The surface in question lies on a DUF2384 domain-containing protein from Alteromonadales, where helices and neighboring loops present a mixture of hydrophobic and charged side chains. The binder is a nanobody, numbered sequentially along its chain rather than by an antibody scheme.

Target sequence: MFNDIDKNDSLENWAKALSIPTQTVMYSIGLSFELSDLRNPVNKLLVKKRLRDIYALLNSVRTWFESDKECWTWFVSKQLPAFSPSTPSEIVRRYQDRGINGLYDWIEERKTGNFQ

Starting nanobody: DVQLVESGGGLVNPGGSLRLSCAASGRTDGINAMGWFRQAPGKEREFVVAIDRDGGTEDAVSLEGRFTISRDNAKNTVYLQINSLRPEDTAVYYCASVLLFPDGDTLEVPVTEYWGQGTLVTVSS

Predicted complex (target, then binder):
């Protein structure tokens, strides 16, 4: 469980907790919106859903790390060889929902020891 | 290339109910969220309600929960249930969708928006 971020937290709360700009959070979770695009509530709903999906993904691996920021650093910086290699953030940017599903499959294999 | 087609509009008495439908066709695999907007004569288009792929919803606070969205993923269709209709609900109701079409080659996938033609709801006085 993240200490400073809740399941339903806003983009701004994510940015505050991670000490990064809101645009950087949005880009990192795979969305290339301008902040002005969030005036459209359908776009806001998409951002809220993506935040919940990324929260769930990161929470599934949270115990691998000592802090929320280390978990986030993994998400944006750790190149995963199984993905040619790509960071989890890049996989989400490139493949959107299918990227998130691929990451879950990868995570599940590691939890069961299939990558021995 | 997504097409959105609204249906179900018509003339209703105050206090009545209507169910609007929005069917999506074409490249629907990229649809991430769908929603309803409305435009009364001489007014700007305003947000009503939206739904994401997992059933999460957002609605306009001023509508007092009288508008409910639902989704049938198998038919790529969203529905708008309008209850306790009032004359001020008279408007053209538009369906909109927000799509992300990943190509696997780029790290910046643009958002694409599609709009239906609208369906007229008239609440008699």
């Amino acid at each position: 469980m993240f200490n400073d971020i809740d399941k339903n937290d806003s983009l701004e709360n994510w940015a505050k907790a991670l000490s990064i700009p809101t645009q950087t959070v949005m880009y990192s979770i795979g969305l290339s919106f301008e902040l002005s695009d969030l005036r459209n509530p359908v776009n806001k709903l998409l951002v809220k859903k993506r935040l919940r999906d990324i929260y769930a993904l990161l929470n599934s691996v949270r115990t691998w790390f000592e802090s929320d920021k280390e978990c986030w650093t993994w998400f944006v910086s750790k190149q995963l060889p199984a993905f040619s290699p790509s960071t989890p953030s890049e996989i989400v940017r490139r493949y959107q929902d299918r990227g998130i599903n691929g990451l879950y499959d990868w995570i599940e294999e590691r939890k069961t020891g299939n990558f021995q | 290339d997504v097409q959105l087609v609204e249906s179900g509009g018509g003339l209703v008495n105050p206090g009545g109910s209507l169910r609007l439908s929005c069917a999506a066709s074409g490249r629907t695999d990229g649809i991430n969220a769908m929603g309803w907007f409305r435009q009364a004569p001489g007014k700007e288009r305003e947000f009503v309600v939206a739904i994401d792929r997992d059933g999460g919803t957002e609605d306009a606070v001023s509508l007092e929960g009288r508008f409910t969205i639902s989704r049938d993923n198998a038919k790529n269709t969203v529905y708008l249930q309008i209850n306790s209709l009032r004359p001020e609900d008279t408007a053209v109701y538009y369906c909109a969708s927000v799509l992300l079409f990943p190509d696997g080659d780029t790290l910046e996938v643009p958002v694409t928006e599609y709009w239906g033609q609208g369906t007229l709801v008239t609440v008699s006085s």

Every structure and binding outcome here comes from prediction, not measurement. All substitutions are in the binder, and each variant is built on the running best and compared with it. The first running best is the starting nanobody, which the prediction cannot place reliably on the target.

Problem. D105E lengthens an acid in CDR3, and V109F adds an aromatic ring to the same loop. Neither old residue has dependable contacts. What happens?

Solution. The pair is computed to be unfavorable and is dropped. The placement stays uncertain, so contacts offer no explanation.

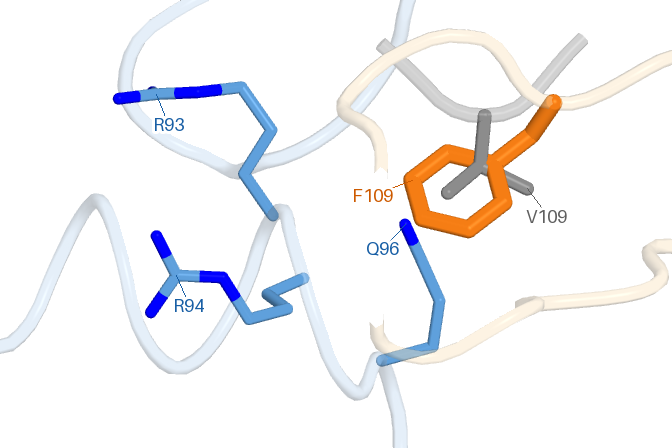
V109F near target R93, R94 and Q96, with the old side chain gray, the new one orange and target residues blue. These views use one predicted model apiece and draw its polar contacts as dashes; only those that persist from model to model count as bonds in the text.

Problem. L100F and G104I add hydrophobic bulk at CDR3 positions with no established partners. How does this variant compare?

Solution. It is computed to be unfavorable. There is still no trustworthy pose to interpret, and the starting nanobody remains the running best.

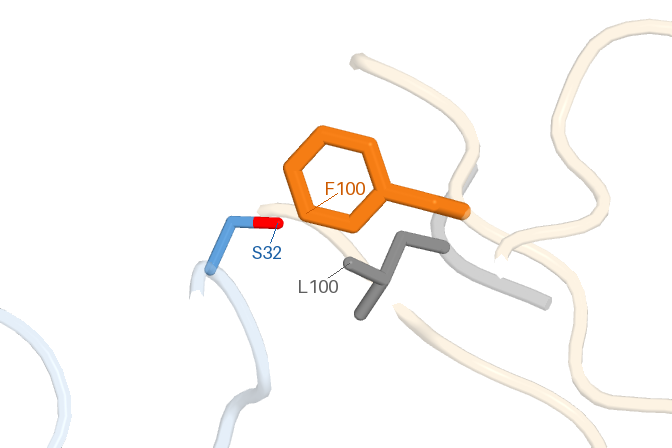
L100F near target S32, with the old binder laid onto the new pose.

Problem. N32Q and A33I enlarge CDR1 side chains, while L99V and V109F alter CDR3. None of the old residues has known contacts. What follows?

Solution. Together they are computed to be favorable, and all four carry forward. A credible pose appears: binder Q32 lies against target L46 and hydrogen-bonds to D97, while binder I33 meets target V42, L45 and L46. Binder F109 rests on target L31, S32 and Q96, and V99 makes no lasting contact. Covering hydrophobic surface plausibly helps, but no single substitution can claim the gain.

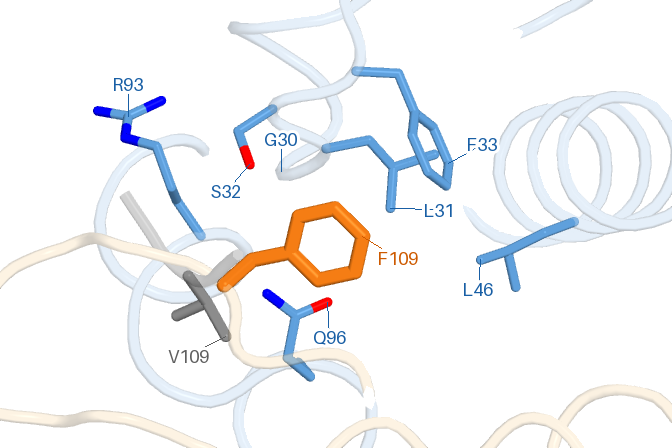
V109F among target G30, L31, S32, F33, L46, R93 and Q96.

Problem. In CDR2, A50 grazes target V42 and L45. In CDR3, the backbone of G104 hydrogen-bonds to target R94. What do A50F and G104A do?

Solution. This variant is computed to be strongly unfavorable and loses the reliable pose. The ring may crowd a space suited to alanine, though G104A could also contribute. Both are discarded.

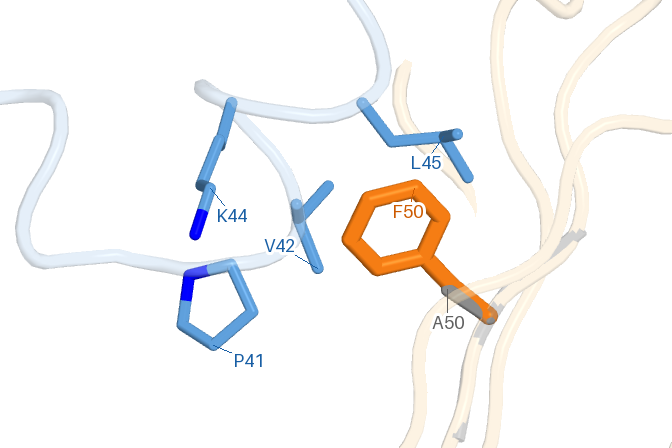
A50F laid onto the earlier pose, near target P41, V42, K44 and L45.

Problem. A50F now comes with D52K, E58T and G104Y. In CDR2, D52 touches target L45 and K49 and forms a salt bridge with R52, while E58 touches target L45 and pairs with K48. What should we expect?

Solution. The set is computed to be highly unfavorable, with no dependable placement, and is dropped. Reversing one negative charge and removing another probably suits this basic helix poorly, although the added rings confound that reading.

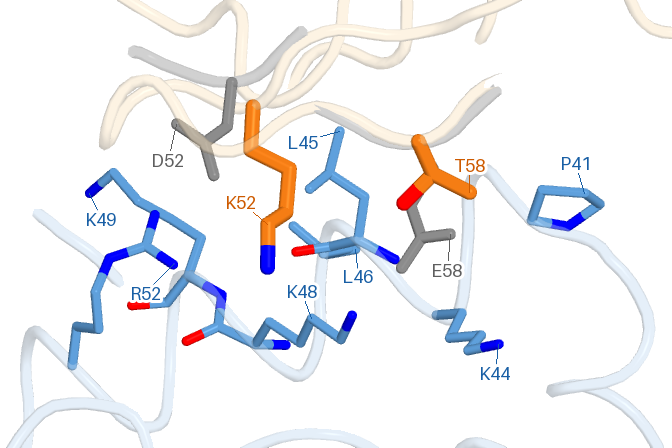
D52K and E58T laid onto the earlier pose, facing target L45, K48, K49 and R52.

Problem. Binder R53, in CDR2, forms a salt bridge with target D97, and the G104 backbone bonds to target R94. How do R53W and G104Y fare?

Solution. They are computed to be unfavorable, and the running best stands. The pose becomes uncertain. Tryptophan cannot replace the charge pair, and either large ring might be hard to accommodate.

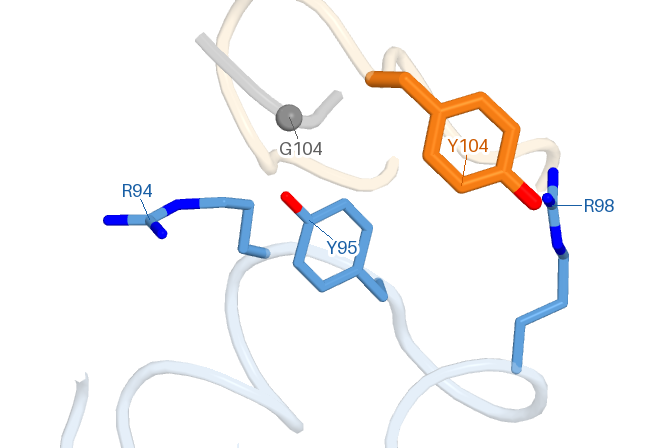
G104Y laid onto the earlier pose, near target R94, Y95 and R98.

Problem. Binder I33 sits against target V42, L45 and L46, and binder F109 against target L31, S32 and Q96. What comes of I33H with F109Y?

Solution. The change is computed to be unfavorable and is not kept. No clear pose emerges. Both substitutions bring polar atoms toward leucines, a possible cost that cannot be assigned to either alone.

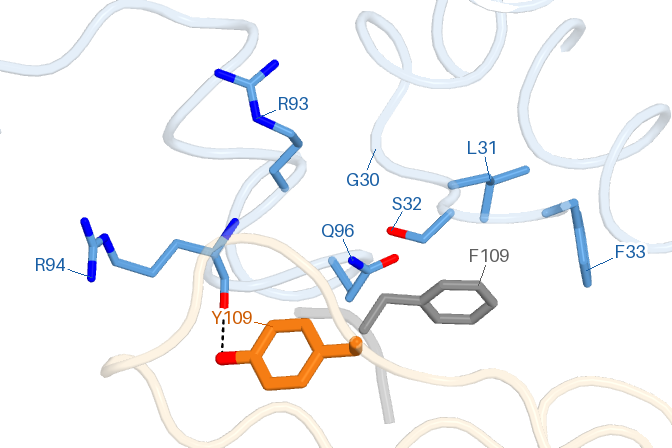
F109Y near target L31, S32, F33 and Q96.

Problem. G30I changes a CDR1 residue with no stable target contact. F109L replaces the ring lying on target L31, S32 and Q96. Which way does it go?

Solution. This pair is computed to be favorable and joins the running best. L109 contacts target L31 and F33, and its backbone hydrogen-bonds to S32. Binder V98 also reaches target L46. Leucine seems to suit this hydrophobic patch, though I30, still without a steady partner, could act indirectly.

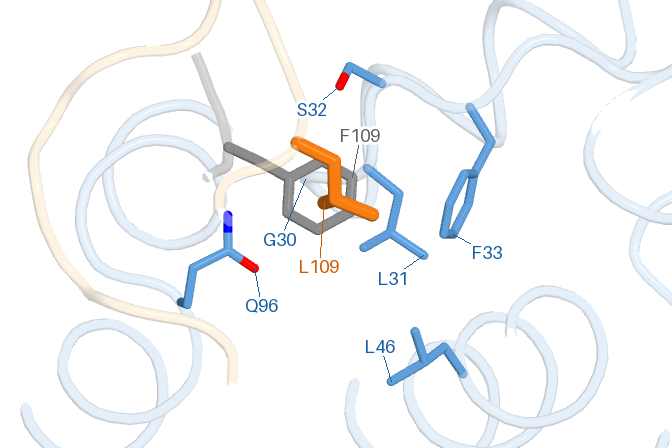
F109L beside target L31, S32, F33, L46 and Q96.

Problem. D52E lengthens the acid that touches target L45 and K49 and pairs with R52. F101W enlarges a CDR3 ring that only brushes target Q96. What is the effect?

Solution. The variant is computed to be severely unfavorable and is set aside, its placement no longer reliable. Charge is preserved, so the extra size at either position may be responsible.

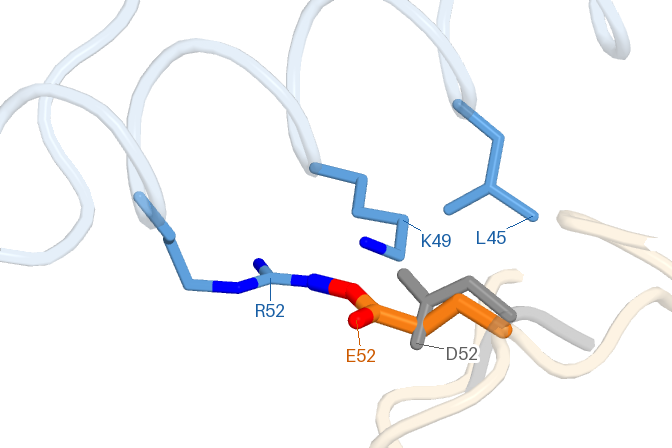
D52E near target L45, K49 and R52.

Problem. G104 now only skims target R94, and E113 in CDR3 has no regular partner. What do G104P and E113T bring?

Solution. They are computed to be favorable, and both carry forward. Neither new residue holds a steady contact. Binder E58 gains a salt bridge with target K44, while binder R53 loses target D97 and binder V98 loses target L46. These shifts do not clearly explain the gain, though proline may steady the loop.

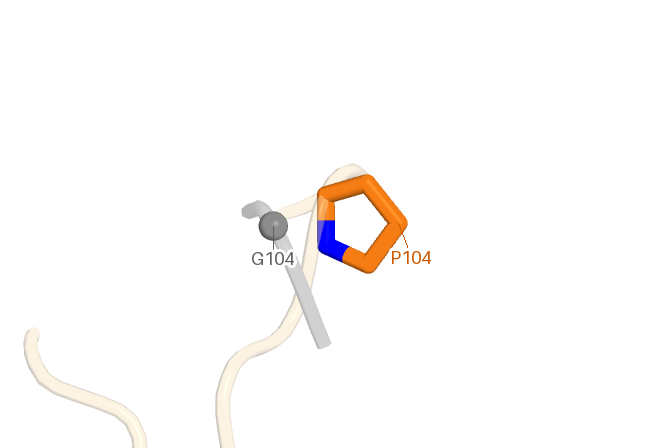
G104P with the old binder laid onto the new pose and no target residue close enough to draw.

Problem. Q32N and I33A restore the original CDR1 residues at these positions. Binder Q32 touches target L46 and bonds to D97, while binder I33 covers target L45 and L46. How much does this matter?

Solution. The reversal is computed to be roughly neutral, so the running best keeps Q32 and I33. N32 only grazes target L46 and D97, and A33 just reaches L45. Binder L100 loses target L46, but the binder T57 backbone bonds to target K48 and binder L107 meets target R94, perhaps compensating. The larger CDR1 side chains appear dispensable in this background.

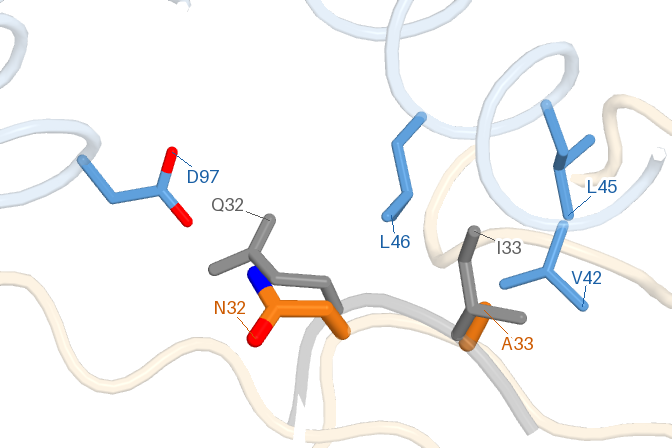
I33A and Q32N near target V42, L45, L46 and D97.

Problem. D52Y replaces the acid paired with target R52, and P102Y replaces a CDR3 proline resting on target Y95 and Q96. What do two tyrosines do here?

Solution. They are computed to be markedly unfavorable and are dropped. Y52 spreads over target L45, K48, K49 and R52 without a salt bridge, and Y102 only brushes target R94 and R98. Binder F47, in the framework, slides from target P41 and V42 to L45. The broader contact apparently cannot repay the lost charge pair and proline fit.

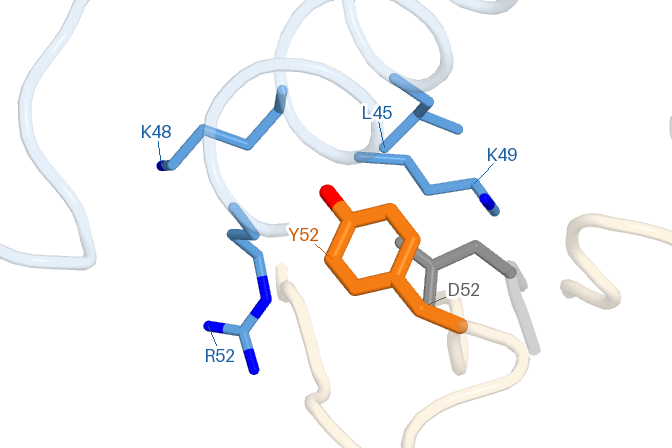
D52Y against target L45, K48, K49 and R52.

Problem. Binder I33 touches target L45 and L46. Binder D54, in CDR2, forms salt bridges with target K49 and R52 but also lies near the like-charged target D53. What happens with I33R and D54W?

Solution. This combination is computed to be strongly unfavorable and is not retained. The pose is no longer dependable. Arginine brings charge toward leucines, and tryptophan forfeits salt bridges, either of which could outweigh any relief from repulsion.

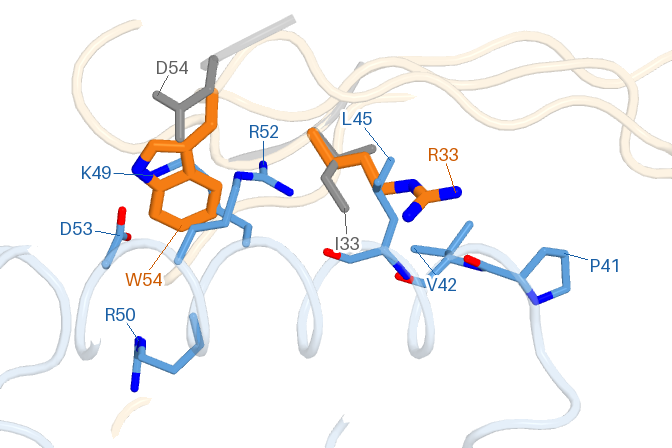
D54W and I33R laid onto the earlier pose, near target L45, K49, R52 and D53.

Problem. L109 touches target L31 and bonds through its backbone to S32, while neighboring P110 has no steady contact. How do L109F and P110T compare?

Solution. The pair is computed to be favorable and enters the running best. F109 covers target L31, S32 and F33, while T110 has no lasting partner. Binder T57 bonds to target K48, binder P104 meets target R94, and binder L100 moves from target L46 to Q96. Since the opposite swap at 109 accompanied an earlier gain, context probably matters, and removing the proline may help the ring settle.

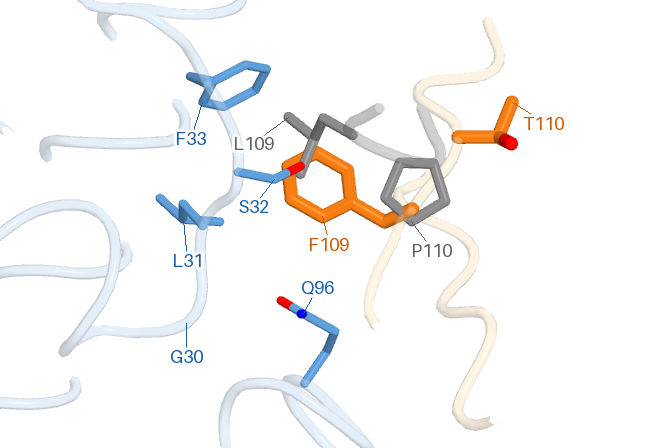
L109F and P110T beside target L31, S32, F33 and Q96.

Problem. I33M alters the side chain on target L45 and L46, and F109K replaces the ring on target L31, S32 and F33. What is the result?

Solution. The variant is computed to be very unfavorable, cannot be placed reliably and is discarded. A charged lysine on a hydrophobic patch is the likelier cause, although methionine is not tested separately.

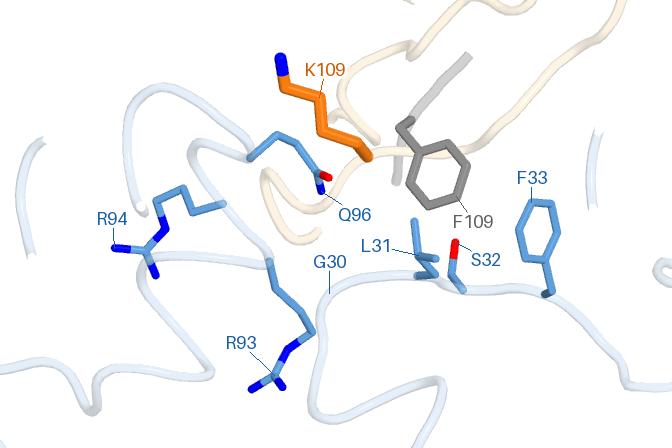
F109K near target L31, S32, F33 and Q96.

Problem. Consider D52E, D54Y, T57E and P104E. Binder D52 and D54 pair with the target's basic helix, the T57 backbone bonds to target K48, and P104 lies on target R94 and Y95, bonding to R94. How does this set fare?

Solution. It is computed to be unfavorable, leaving the running best unchanged. E52 keeps the salt bridge to target R52 but leaves L45, and E104 preserves the proline's contacts. Y54 and E57 have no steady partners, and binder D59 takes over target K48 from binder E58. Losing the D54 salt bridges is a plausible cost.

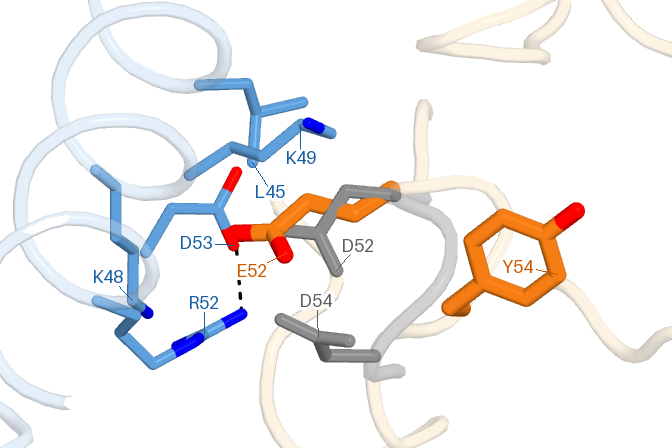
D52E and D54Y near target L45, K48, K49, R52 and D53.

The overall best is the variant that introduces L109F and P110T. Relative to the start it carries G30I, N32Q, A33I, L99V, G104P, V109F, P110T and E113T. It is computed to be far more favorable, with a confidently predicted interface.

Final nanobody: DVQLVESGGGLVNPGGSLRLSCAASGRTDIIQIMGWFRQAPGKEREFVVAIDRDGGTEDAVSLEGRFTISRDNAKNTVYLQINSLRPEDTAVYYCASVVLFPDPDTLEFTVTTYWGQGTLVTVSS

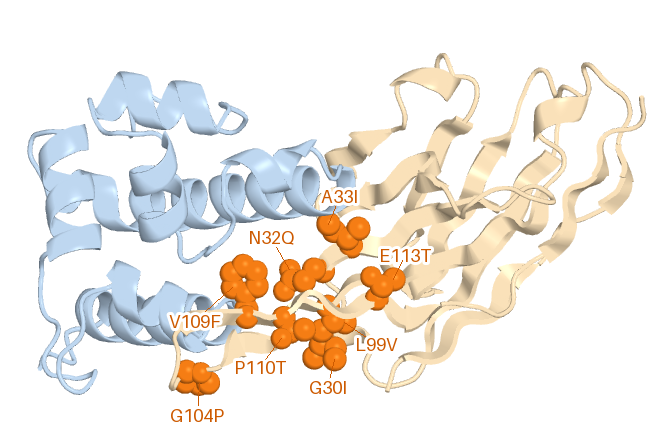
The final complex, with the target pale blue, the binder pale orange and side chains that differ from the start as orange spheres.

For this target, the predictions favor acids in CDR2 facing the basic helix: aspartates at binder 52 and 54 for target K49 and R52, and glutamate at 58 for target K48. They favor a hydrophobic phenylalanine or leucine at binder 109, by target L31 and F33. Binder F47, V98 and V111 cover further nonpolar surface, while L100, P102, P104 and L107 line target R94 to Q96. Binder 33 suits isoleucine or alanine against target L45, and 32 tolerates glutamine or asparagine.

The predictions argue against removing the CDR2 acids, placing polar or charged groups at binder 33 or 109, and adding large rings at 50, 102 or 104. Because every variant combines substitutions, each of these preferences remains an inference.